Biochemist: The target is the putative ribosomal N-acetyltransferase YdaF from Bacteroidota.

Target sequence: MNSIENFQELETNRLRLRRLEEIDWPMILYLRSDKEVNKYVNRQSAETKEKALAFITKTNNDINNGQLYQWCISLKNSPAMIGNICLWNFSQDRKTAEMGYDLSPEFQGQGIMNEAVKAVLNFGFIQLELDLIEAFTSKRNESSKKLLLRNNFKWNGSRNDPDDPDNLIYEIYKENYRCKP

Starting minibinder: MFKTKLTKKEKKIHKIIDGLVDEAIKIGLDDDELLYILRDIIVELIYKYSGDKEPFRNLQRKLLKFNGLGPEIN

Structure prediction before any mutation:
């Protein structure tokens, strides 16, 4: 892995996509432990302050080592974390990555994640020179499927997630990506 | 389910690995720390040698998730 990174904070009309900080630990704890937030995912919880802080430290180390790009989502003029978005699971040739995201329920339904997705797709295809971005989401998560389709992802029905039969694999290739200013 | 018969080379490699595990325990790594490190080493080897073949890409994703990387879509 390259130790020199292209990580940069991003901005949209309403959002800052920034590095995770220790002050974010209560939202990290919430997003990774709340049963309703995690109803479509199987992942290790961060049930304590210590585990949430360890997650932040580990995440920032992985960003510095080029193994992960993860942004805390906040509104402009507000430091409070409201969700996150990442590019992870890079291929060996660094041309494929997976997108992941979550958003506090209070902020859903406002087009916030759509803004974040557009910014990260632009970063991934233009700055990181990716060829393919993948997204795995539960077939029962209708809002996520709509968000991905709105952003020109296409479901690949010939692929399956061997670890979760409920997941669908969505793909977007660079040649099908068009950034609208 | 383990292999029923190991070659001479495989037996030698298993002995080397057992020795490394024994040394890790002696320096005080607990089980969780050891398993985390071993998963991380496997990911590094996949990254170096797999050529992005699908079974290894799938294993990489599983190990990264086990080590707590990446929010899945929620």
């Amino acid at each position: 892995m390259n130790s020199i990174e292209n990580f940069q904070e991003l901005e949209t009309n309403r959002l800052r996509l920034r590095r995770l900080e220790e002050i974010d630990w209560p939202m990290i704890l919430y997003l990774r432990s709340d049963k309703e937030v995690n109803k479509y995912v199987n992942r290790q919880s961060a049930e304590t302050k210590e585990k949430a802080l360890a997650f932040i430290t580990k995440t920032n180390n992985d960003i510095n080592n080029g193994q992960l790009y993860q942004w805390c989502i906040s509104l402009k003029n507000s430091p409070a974390m409201i969700g996150n978005i990442c590019l992870w699971n890079f291929s060996q040739d660094r041309k494929t990555a997976e997108m992941g995201y979550d958003l506090s329920p209070e902020f859903q339904g406002q087009g916030i994640m759509n803004e974040a997705v557009k910014a990260v797709l632009n970063f991934g295809f233009i700055q990181l020179e990716l060829d393919l971005i993948e997204a795995f989401t539960s077939k029962r998560n209708e809002s996520s499927k709509k968000l991905l389709l709105r952003n020109n992802f296409k479901w690949n029905g010939s692929r399956n997630d061997p670890d979760d039969p409920d997941n669908l694999i969505y793909e977007i290739y660079k040649e099908n990506y068009r950034c609208k200013p | 389910m383990f292999k029923t018969k190991l070659t001479k080379k495989e037996k030698k490699i298993h002995k080397i690995i057992d020795g490394l595990v024994d040394e890790a325990i002696k320096i005080g790594l607990d089980d969780d720390e050891l398993l985390y490190i071993l998963r991380d080493i496997i990911v590094e080897l996949i990254y170096k040698y797999s050529g992005d073949k699908e079974p290894f890409r799938n294993l990489q994703r599983k190990l990264l998730k086990f080590n707590g990387l990446g929010p899945e879509i929620n």

Structural biologist: All structures and binding effects here are computed predictions, not laboratory measurements.

Biochemist: Binder Glu72, in the tail loop, rests against target Val41. I claim E72P makes a better binder. Do you agree?

Structural biologist: I disagree; it is predicted to bind worse. The variant has no reliable placement on the target, so contacts cannot explain why. The starting design remains the parent, the best so far.

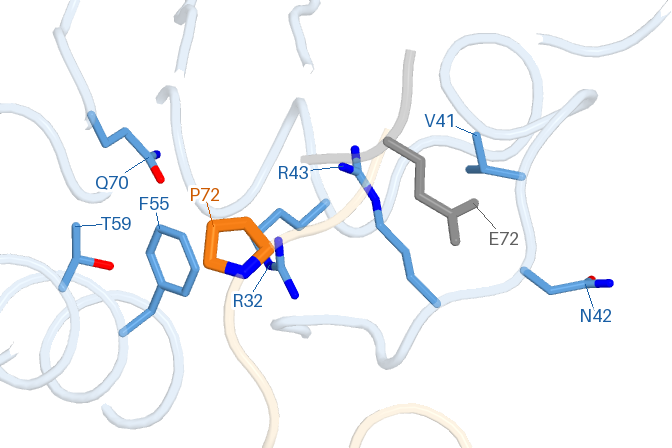
E72P laid onto the parent's pose, with the old side chain gray, the new one orange, and target residues including Val41 and Arg43 blue. Only one of the repeated predictions is pictured each time, with dashes for its possible hydrogen bonds; the text follows the consensus of the predictions, so the two can differ.

Biochemist: Binder Lys65, in helix 3, lies against target Trp88. Would K65Y strengthen the grip?

Structural biologist: No, the predicted grip weakens. No trustworthy arrangement emerges, so a poor fit for the rigid ring is only a guess.

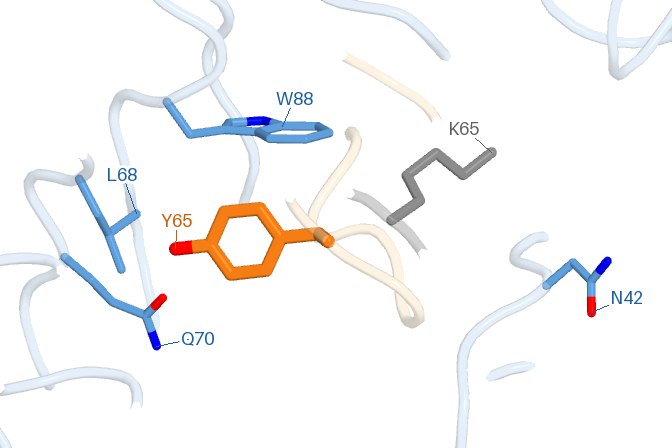
K65Y with target Leu68, Gln70 and Trp88.

Biochemist: Binder Asn58, in helix 3, touches target Pro162. How would N58D change engagement?

Structural biologist: It weakens the modelled engagement. Aspartate still touches Pro162, and contacts appear elsewhere, but binder Asp52 loses its hydrogen bond to target Asp93's backbone. The added negative charge may be unwelcome near target Asp161 and Asp163.

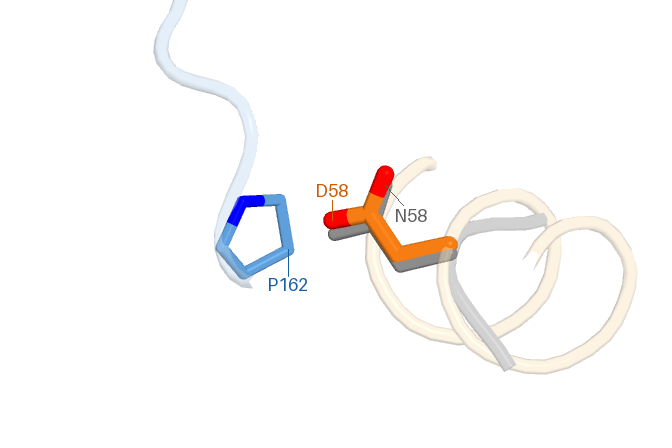
N58D with target Pro162.

Biochemist: Binder Ile73, in the tail, contacts target Gly100, Tyr101, Ala135 and Thr137. Suppose I say I73E beats the parent.

Structural biologist: I disagree; predicted binding is worse, and the binder's placement becomes uncertain. Burying a carboxylate where a hydrophobic side chain sits is probably costly.

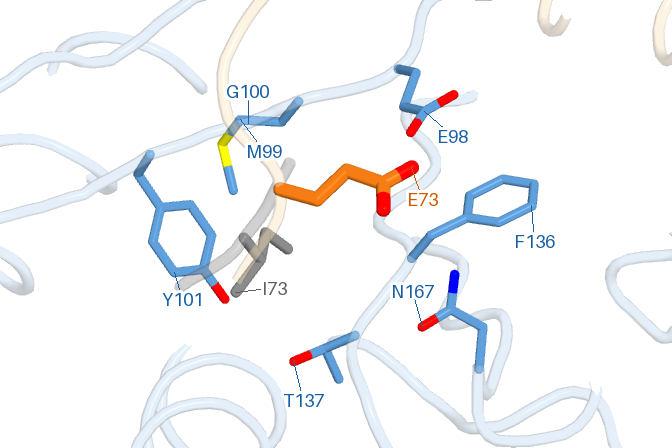
I73E with target Glu98, Gly100, Tyr101 and Thr137.

Biochemist: Nearby, binder Pro71 touches target Gln70 and Cys86. Would P71I tighten the hold?

Structural biologist: Yes, predicted binding strengthens, and this becomes the parent. Isoleucine keeps both contacts and adds target Asn84, Gly100, Tyr101 and Asp102, probably filling the site more fully. Elsewhere, salt bridges form to target Lys58, Asp62 and Arg159, while some hydrogen bonds to target Gln92 disappear.

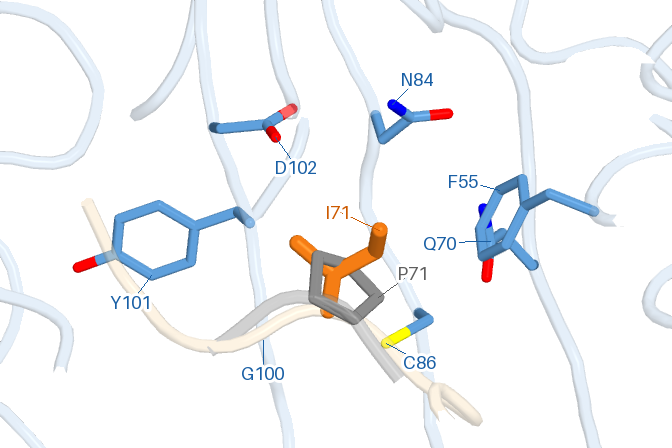
P71I with target Gln70, Asn84, Cys86 and Tyr101.

Biochemist: Binder Tyr47, in helix 2, leans on target Gln92. How would Y47K affect engagement?

Structural biologist: It strengthens the computed engagement and is carried forward. Lysine still meets Gln92, and binder Leu69 gains contact with target Leu68. These small differences don't clearly explain the gain.

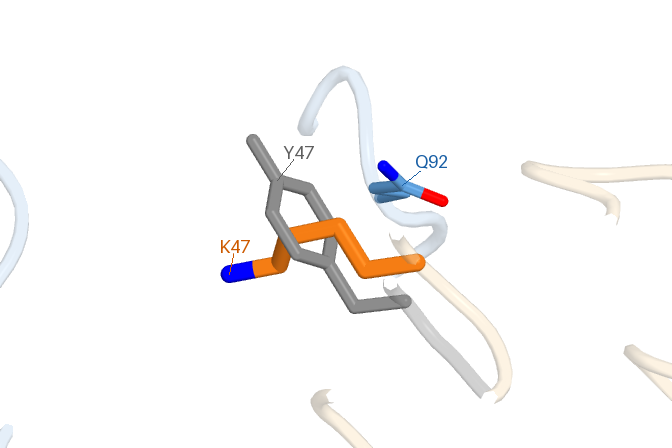
Y47K with target Gln92.

Biochemist: Binder Phe66, in helix 3, has no persistent target contact. My claim is that F66K binds better. Agree or disagree?

Structural biologist: Disagree; it is predicted to bind far worse. Lysine finds no stable partner either, and the salt bridge from binder Arg39 to target Asp62 disappears, along with some contacts to target Gln92. The phenylalanine may support the binder's own fold.

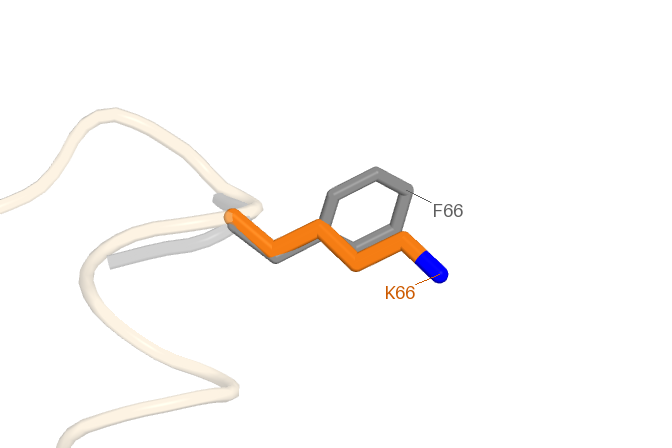
F66K, with no target residue close enough to draw.

Biochemist: Binder Ile71 touches target Gln70, Asn84, Cys86 and Gly100 through Asp102. Would I71F strengthen the grip?

Structural biologist: No, predicted binding stays roughly level, so isoleucine remains. Phenylalanine trades target Asp102 for Ile85, and its backbone hydrogen-bonds to target Trp88. However, binder Glu72 now sits near target Glu98, Asp161 and Asp164, where repulsion may offset any gain.

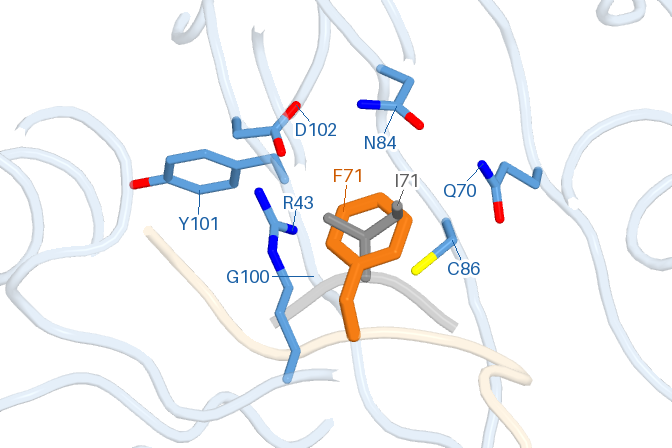
I71F with target Gln70, Cys86 and Tyr101.

Biochemist: Binder Arg61, in helix 3, touches target Asn89 and Phe136 and forms salt bridges with Glu98 and Asp161. What would R61H do to engagement?

Structural biologist: It greatly weakens the predicted engagement. Histidine touches target Trp88 and Phe136 and hydrogen-bonds to Glu98, but both salt bridges vanish. Shorter and mostly neutral, it probably cannot satisfy this acidic patch.

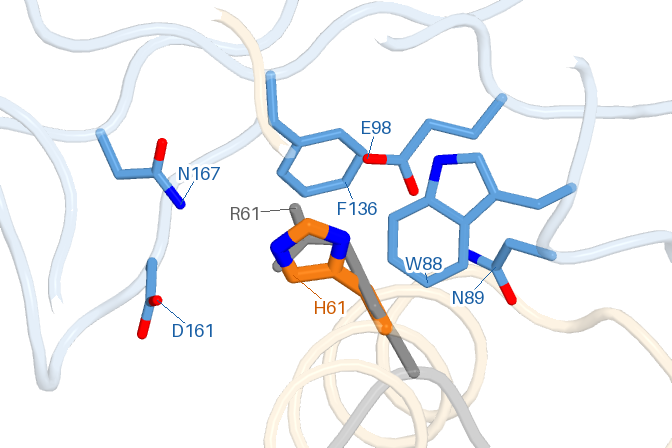
R61H with target Glu98, Phe136 and Asp161.

Biochemist: Next door, binder Lys62 lies against target Asp163. I propose that K62G improves on the parent. Agreed?

Structural biologist: No, modelled binding is worse. Glycine only grazes Asp163, and binder Arg39 loses its salt bridge. Removing a positive side chain near an acid probably hurts, and glycine may also loosen the helix.

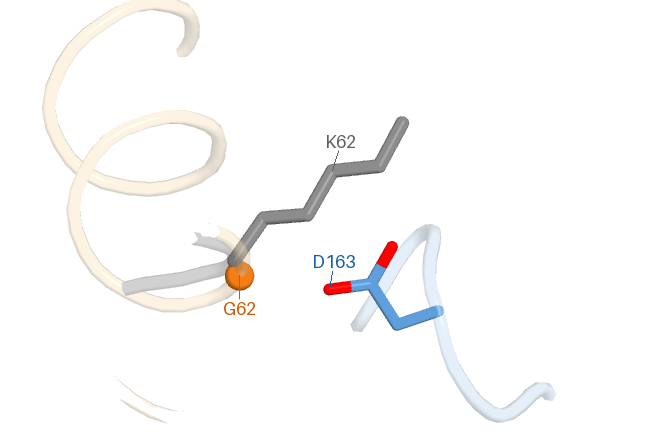
K62G with target Asp163.

Biochemist: The binder's terminal Asn74 touches target Val41 and hydrogen-bonds to Asn38 and the Tyr101 backbone. Would N74R grip more firmly?

Structural biologist: No, expected binding is about the same, and the parent stays. Arginine keeps those hydrogen bonds and forms a salt bridge with target Asp102, but it also approaches target Arg32. Attraction and repulsion may cancel.

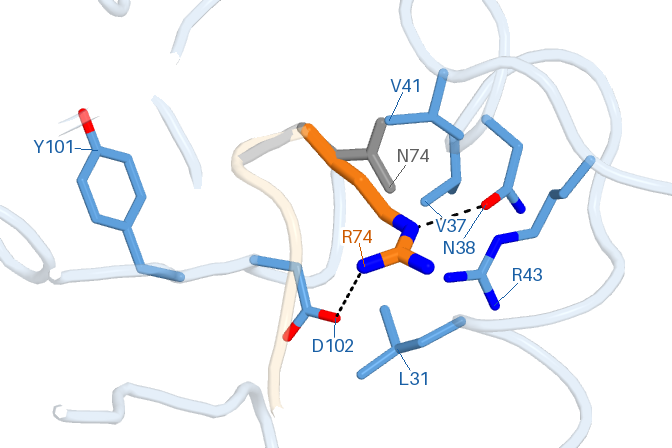
N74R with target Asn38, Tyr101 and Asp102.

Biochemist: Binder Glu72 still rests on target Val41. How would E72P change engagement in the current parent?

Structural biologist: It strengthens the predicted engagement, giving a new parent. Proline touches target Val41 and Arg43, while binder Ile71 gains contact with target Ile85 and a backbone hydrogen bond to Tyr101. Unlike the starting design, where this replacement does worse, this parent carries Y47K/P71I. Perhaps proline stiffens the tail usefully after isoleucine but awkwardly after another proline, though no trial separates that from an effect of binder Lys47.

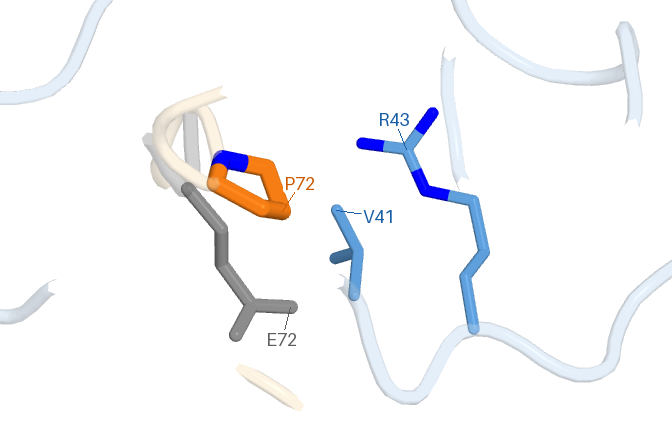
E72P with target Val41 and Arg43.

Biochemist: Binder Tyr36, in helix 2, contacts target Lys58 and hydrogen-bonds to Asp62. I claim Y36D is a better binder. Do you agree?

Structural biologist: I disagree; it is predicted to be about equal, so tyrosine stays. Aspartate forms a salt bridge with Lys58 but sits near the negative Asp62, plausibly an even trade.

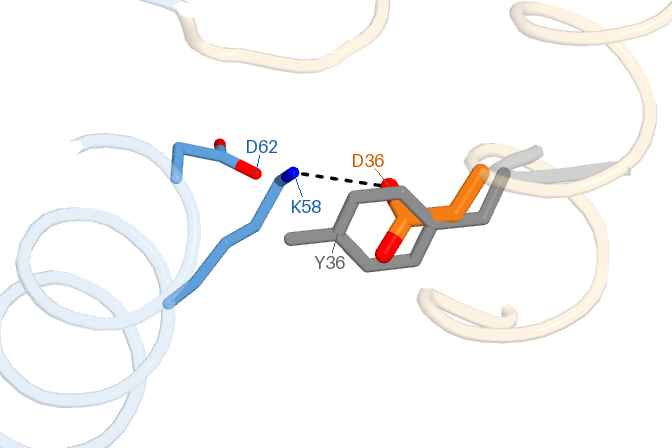
Y36D with target Lys58 and Asp62.

Biochemist: Binder Asn67, in helix 3, hydrogen-bonds through its backbone to target Lys58. Would N67W strengthen the hold?

Structural biologist: No, computed binding hardly moves, and asparagine remains. Tryptophan keeps that bond and leans on Lys58, but binder Ile71 loses its backbone bond to target Tyr101. The gains and losses may balance.

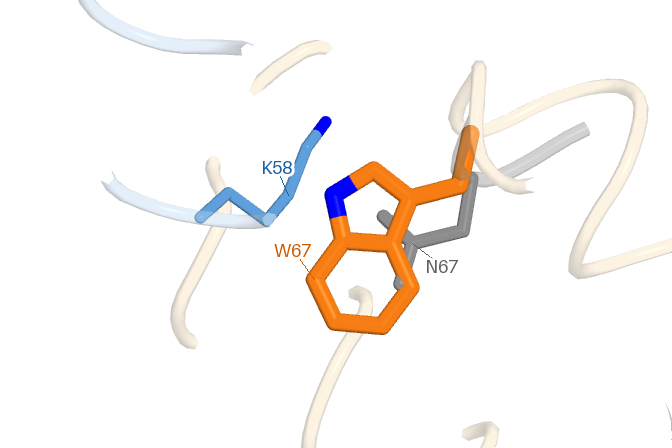
N67W with target Lys58.

Biochemist: Binder Phe66 still lacks a lasting target contact. How would F66K alter this parent's engagement?

Structural biologist: It sharply weakens the modelled engagement again. Lysine gains no steady partner, and binder Tyr36 and Arg39 lose their bonds to target Asp62. That fits the idea that phenylalanine holds the binder's helices in position.

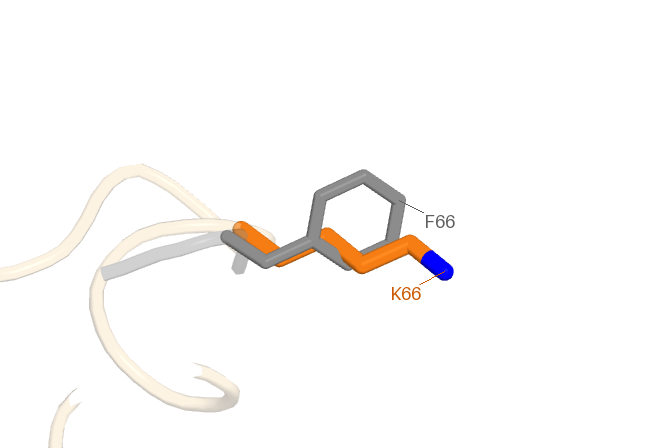
F66K, with no target residue near enough to show.

Biochemist: Which design comes out best?

Structural biologist: The one carrying Y47K/P71I/E72P. It is predicted to bind far better than the start, with a confidently modelled interface.

Its sequence: MFKTKLTKKEKKIHKIIDGLVDEAIKIGLDDDELLYILRDIIVELIKKYSGDKEPFRNLQRKLLKFNGLGIPIN

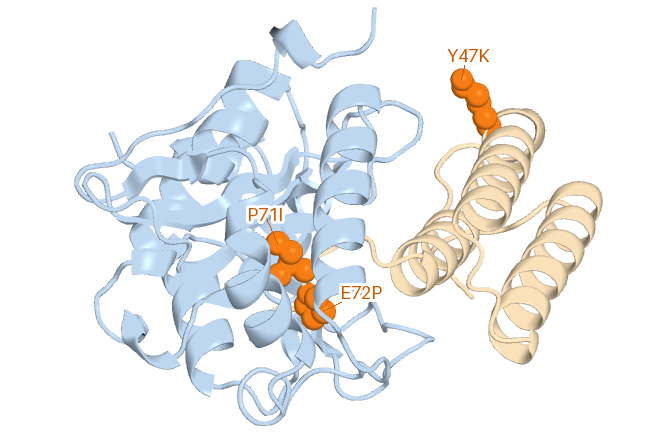
The whole final complex, with the target pale blue, the binder pale orange, and side chains differing from the start as orange spheres.

Biochemist: So what does this target want from a binder?

Structural biologist: The predictions favor a hydrophobic tail against the target strands around Cys86 and Tyr101: isoleucine or phenylalanine at binder position 71, isoleucine at 73, and proline at 72 once Y47K/P71I is present. Lysine is preferred to tyrosine at 47, for unclear reasons.

In binder helix 3, they favor Arg61 facing target Glu98 and Asp161, Lys62 beside target Asp163, and Lys65 against target Trp88. They also favor keeping binder Phe66, probably for the fold, while positions 36, 67 and 74 tolerate the replacements tried.

They disfavor acids at binder positions 58 and 73, glycine at 62 and tyrosine at 65, and above all histidine at 61 or lysine at 66.